# Nanobody variants at a helix-and-strand surface of tropinone reductase

The binder covers a patch of tropinone reductase, from flowering plants (Mesangiospermae), where β-strands lie between helices. This surface offers exposed backbone groups, several aromatic and aliphatic side chains, and charges of both signs. The binder is a 121-residue nanobody (VHH). All structures and binding effects described here come from computation, and none has been measured in a laboratory.

Target sequence: MAKEESSNPKSRWSLTGMTALVTGGTRGIGHAIVEELATLGATVYTCSRNEAELNRCLQGWAAKGFSVSGSVCDASSRPQREQLFDKVSSLFNGKLNILVSYPLICTLCIGFYTLGMHL

Starting design: EVQLVESGGRLVRTGGSLRLSCAASGDISSIYNVGWFRQAPGKEREVVAEIFIGTGGAWHADFVKGRFTISRDNAKNTVYLQMNSLKPEDTAVYYCAANLVGWADDRYHHWGQGTQVTVSS

Residues are numbered sequentially along each chain, not by an antibody scheme. In the starting model, CDR2 of the binder sets F52 against target L91 and F92 and W59 against target S90, while E50 forms a salt bridge with target K87. CDR3 runs past target Y45, G70 and S71 and reaches the helix bearing E51, L54 and N55. In CDR1, Y32 rests on target S69.

Each mutant is made from the best design so far and compared with it. Swaps always refer to the binder.

## The loop at target N93 and the neighbouring strands

The G57L swap in CDR2 is expected to hurt. The glycine backbone forms a hydrogen bond with target N93, whereas the leucine mutant cannot be placed reliably on the target. The position may lack room for a side chain, or may need a backbone shape that glycine adopts easily.

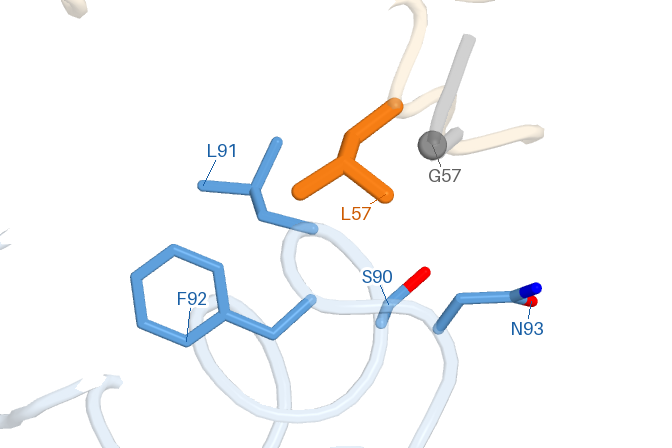
G57L beside target L91, F92 and N93, with the old side chain in gray, the new one in orange and target residues in blue. Here and below, any dashes link polar atoms that lie close in one sampled model; the discussion ignores those that don't recur across predictions.

With D105S in CDR3, the modelled interface improves greatly, and this mutant becomes the best design so far. Aspartate lies against target Y45, hydrogen-bonds to it, and pairs its backbone with that of target G70. Serine gives up the packing, keeps both bonds and adds another to the G70 backbone. The gain plausibly reflects that extra bond and the removal of a carboxylate, which is costly to shield from water.

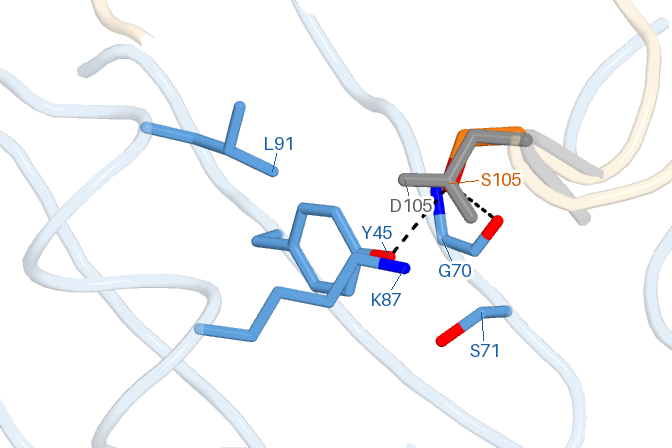
D105S with target Y45, G70, S71, K87 and L91.

Combining E50S with D106S makes the modelled interface deteriorate sharply. Binder E50 had supplied the salt bridge to target K87, and binder D106 had rested on target S71. With two serines, no dependable binding arrangement emerges. Loss of the charge pair is a reasonable suspect, but the effects of the two swaps cannot be separated.

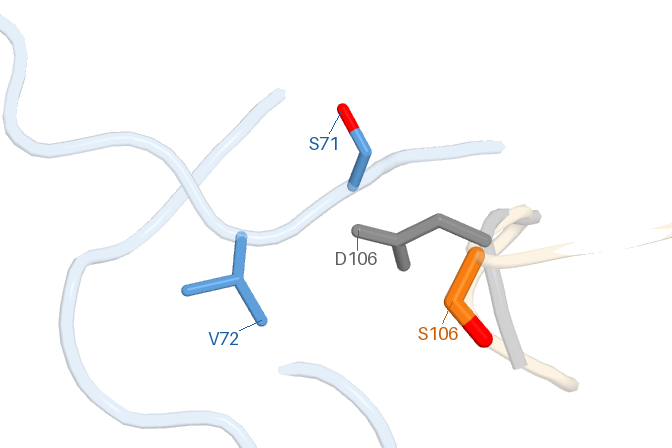
D106S next to target S71 and V72.

G57Y is expected to hurt badly. As with leucine, the model finds no convincing complex once the glycine that bonds to target N93 is replaced. An aliphatic and an aromatic side chain both fare poorly, which suggests a limit set by space or backbone geometry.

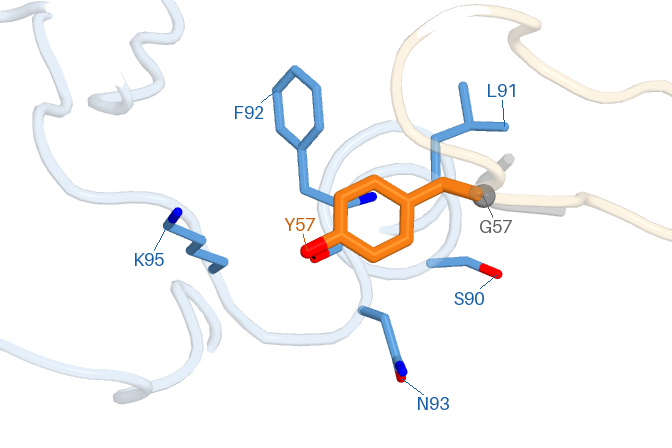
G57Y with target S90, L91, F92, N93 and K95.

## The flanking helices

The modelled interface deteriorates with W59E. Tryptophan spreads across target K87, S90 and L91, while glutamate reaches only the first two. The bond from binder G57 to target N93 also disappears, as does the contact of binder D106 with target S71. A negative charge near the target lysine apparently cannot make up for the broad ring.

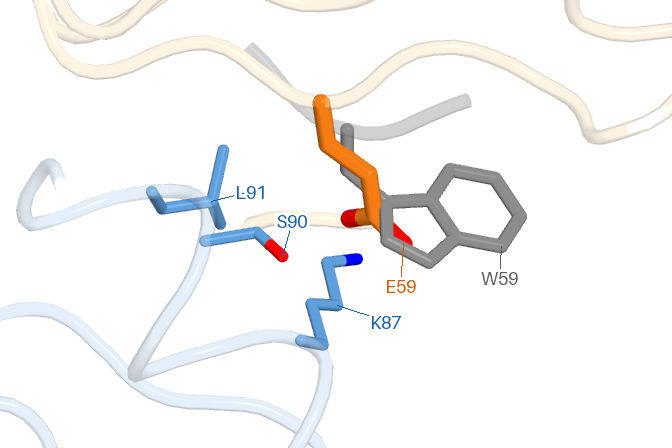
W59E against target K87, S90 and L91.

In CDR3, G102Q is expected to hurt severely. The glycine backbone bonds to target Q59 on the other helix, and the glutamine mutant has no well-defined position on the target. A side chain here may crowd the surface or alter the turn of the loop.

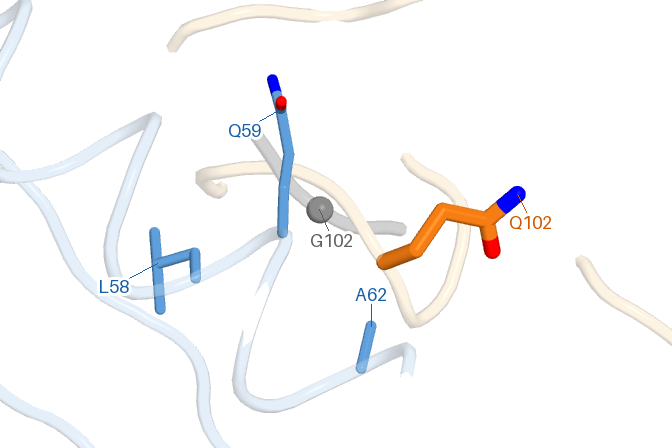
G102Q near target L58, Q59 and A62.

## The surface around target Y45 and L91

When T55N and S105T are made together, the modelled interface improves, and both swaps are carried forward. Like the threonine before it, binder N55 bonds to the backbone of target L91 and uses its own backbone to bond to target N93. Binder T105 likewise preserves the serine's bonds to target Y45 and G70. Elsewhere, binder D106 gains a bond to the backbone of target V72, and binder G57 loses its bond to target N93. These contacts do not clearly explain the gain, and neither swap can be credited alone.

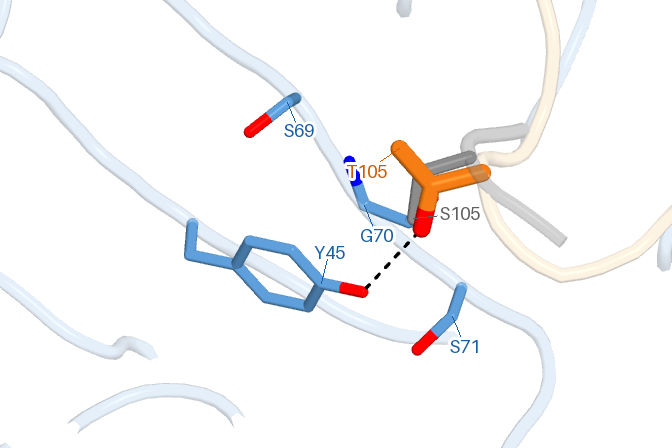
S105T with target Y45, S69, G70 and S71.

T105K is expected to help, and it joins the best design so far. Lysine retains the backbone pairing with target G70 but trades the hydroxyl's hydrogen bonds for packing against target Y45 and L91. Binder A58 gains a backbone pairing with target S90, and binder D106 settles against target V72. In exchange, binder Y32 loses a hydrogen bond to target S69, and binder R107 loses its packing with target E51 and V72. The long hydrocarbon stem of lysine seems to suit this nonpolar patch well enough to offset a positive charge close to target K87.

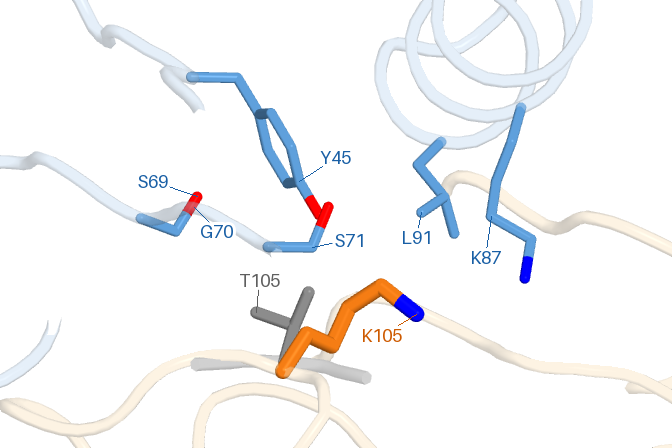
T105K among target Y45, G70, K87 and L91.

## The nonpolar contacts of CDR2 and CDR3

W103V causes the modelled interface to deteriorate markedly. Tryptophan lies along target N55 and Q59, one helical turn apart, and the valine mutant yields no trustworthy complex. A short, branched side chain probably cannot span the same stretch of helix.

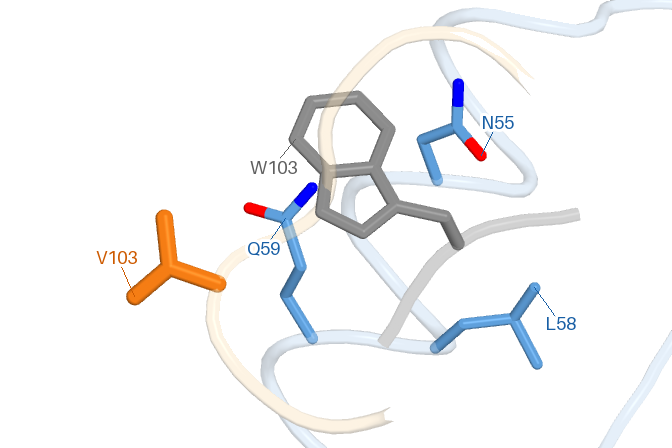
W103V, with the mutant laid onto the earlier design's pose, beside target N55, L58 and Q59.

The double mutant carrying F52Y and G102V is expected to hurt binding considerably. Beforehand, binder F52 nestles among target Y45, L91 and F92, and binder G102 bonds to target Q59. Afterwards, the binder's placement is uncertain. Tyrosine brings a hydroxyl to a largely nonpolar site, but the G102Q result suggests that losing the glycine could be enough, so the effect of tyrosine itself remains unknown.

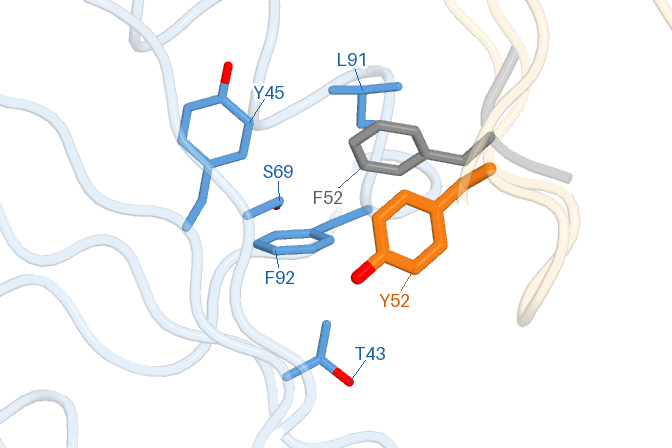
F52Y with target T43, Y45, S69, L91 and F92.

With F52L alone, the modelled interface deteriorates steeply. Leucine still touches target L91 but no longer reaches Y45 or F92. Binder N55 loses its bond to target N93, binder A58 loses its pairing with target S90, and binder K105 is no longer close to target K87. The phenyl ring appears both to fill the aromatic patch and to keep the rest of CDR2 seated.

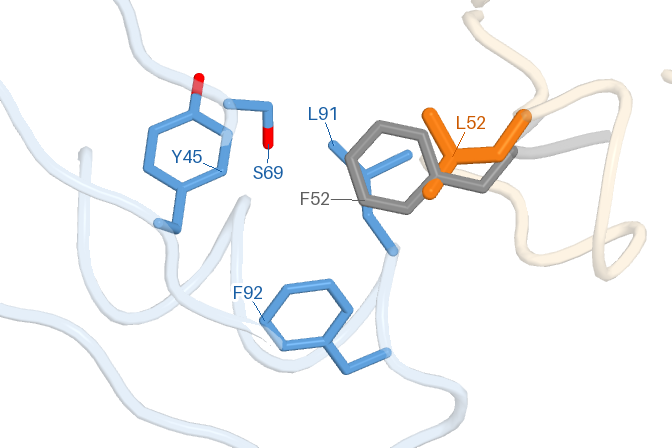
F52L with target Y45, S69, L91 and F92.

A104N is expected to hurt a great deal. Alanine fits against target L54, with its backbone bonded to target N55. Asparagine makes neither contact and only grazes target G70 and S71. The pairing of binder A58 with target S90 and the packing of binder D106 against target V72 are lost too, as though the larger, polar side chain displaces the binder.

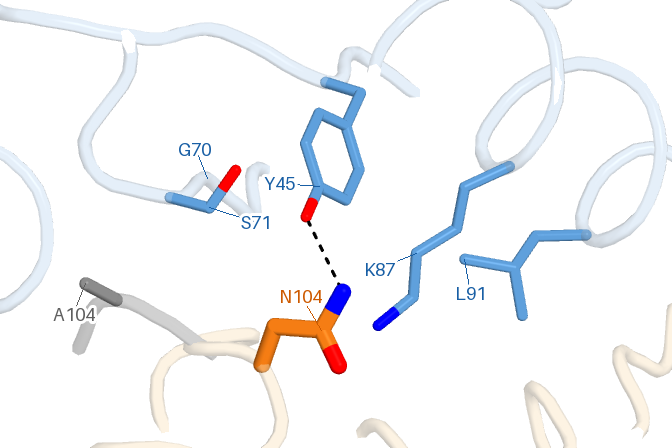
A104N, with the old binder laid onto the new pose, near target Y45, G70, S71, K87 and L91.

Pairing W59Y with A104I makes the modelled interface deteriorate substantially. The tryptophan had covered target K87, S90 and L91, and the alanine had engaged target L54 and N55. The mutant is modelled too uncertainly for new contacts to be assigned. Isoleucine may be too bulky and tyrosine may cover too little, but either swap or both could be responsible.

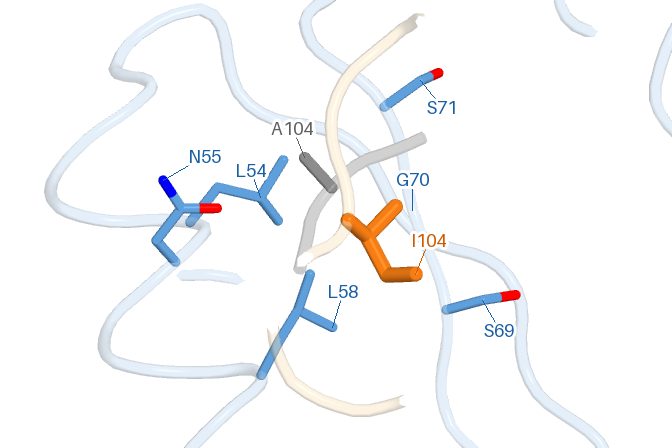
A104I among target L54, N55, L58, S69, G70 and S71.

## The hydrogen bonds to target Q59, L91 and N93, and their surroundings

G102F is expected to hurt heavily. Replacing the glycine that bonds to target Q59 again leaves no reliable complex. Polar glutamine and aromatic phenylalanine give the same result, so the likely difficulty is having a sizeable side chain here, whatever its chemistry.

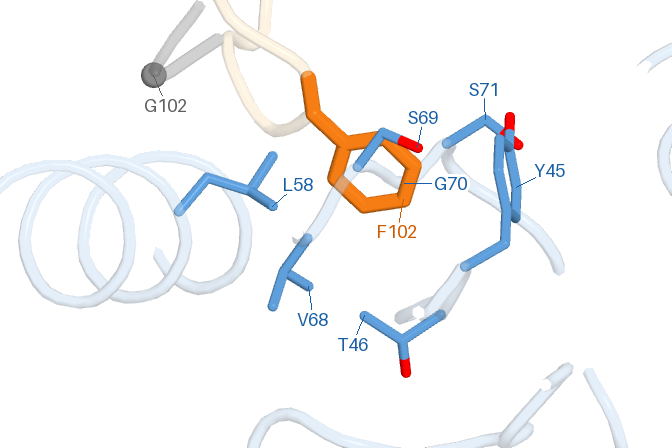
G102F, with the mutant laid onto the earlier design's pose, near target Y45, L58, V68, S69 and G70.

The modelled interface deteriorates drastically with W103D. The ring that covered target N55 and Q59 is gone, and no credible arrangement takes its place. Although both target residues are polar, aspartate fails to replace tryptophan just as valine does, which points to a need for a wide, flat surface.

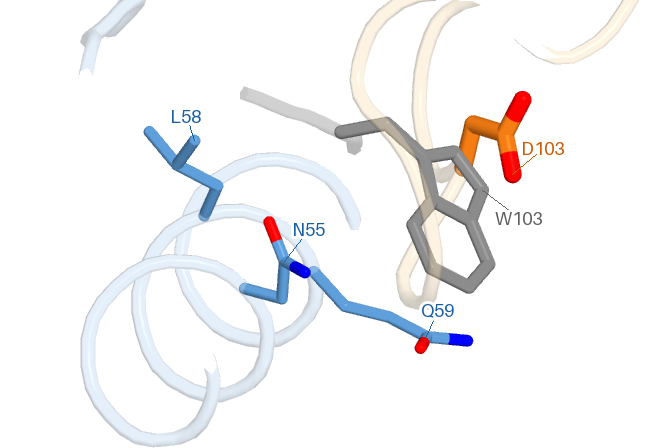
W103D beside target N55, L58 and Q59.

The N55G swap in the binder's CDR2 is expected to hurt greatly. Asparagine takes part in hydrogen bonds with the backbone of target L91 and with target N93, whereas the glycine mutant cannot be positioned with any assurance. Glycine has no side chain to bond to L91 and may also loosen the loop.

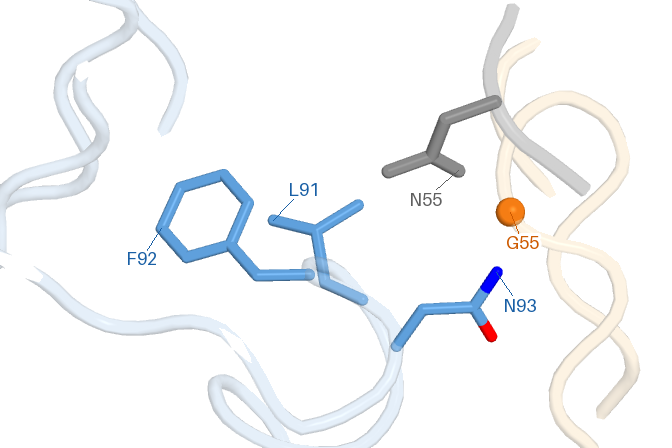
Binder N55G next to target L91, F92 and N93.

## The interface as a whole

The best design overall is the one produced by T105K. It differs from the start by T55N and D105K, and its modelled interface is greatly improved and predicted with confidence.

Final design: EVQLVESGGRLVRTGGSLRLSCAASGDISSIYNVGWFRQAPGKEREVVAEIFIGNGGAWHADFVKGRFTISRDNAKNTVYLQMNSLKPEDTAVYYCAANLVGWAKDRYHHWGQGTQVTVSS

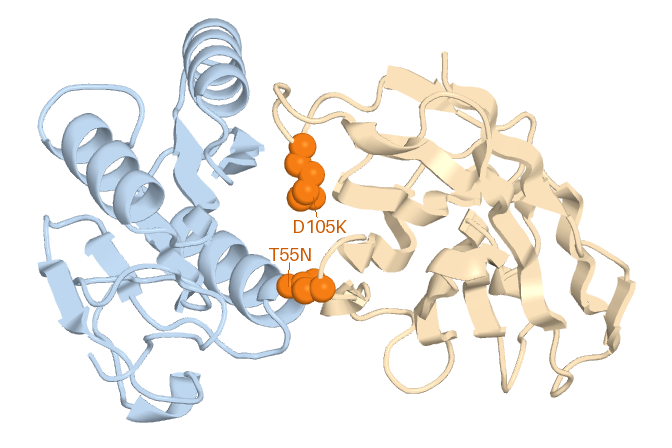
The whole final complex, with the target in pale blue, the binder in pale orange and the side chains that differ from the start as orange spheres.

The predictions favor a binder with large aromatic side chains at three positions: F52 against target Y45, L91 and F92, W59 across target K87, S90 and L91, and W103 along target N55 and Q59. Close to these they favor small residues, namely glycine at binder positions 57 and 102 and alanine at 104.

At binder position 105, every residue tried pairs its backbone with target G70. Serine is preferred to aspartate and lysine to threonine, with the lysine lying against target Y45 and L91. Binder position 55 appears to need a side chain that can hydrogen-bond to the backbone of target L91, as asparagine and threonine do. The best design also retains the salt bridges from binder E50 to target K87 and from binder R107 to target E51, along with binder D106 on target S71 and V72, although no mutant isolates their contributions.

The predictions argue against shrinking the aromatic residues, adding bulk at the small positions, removing the side chain at binder position 55, or replacing binder E50 and D106 together with serine.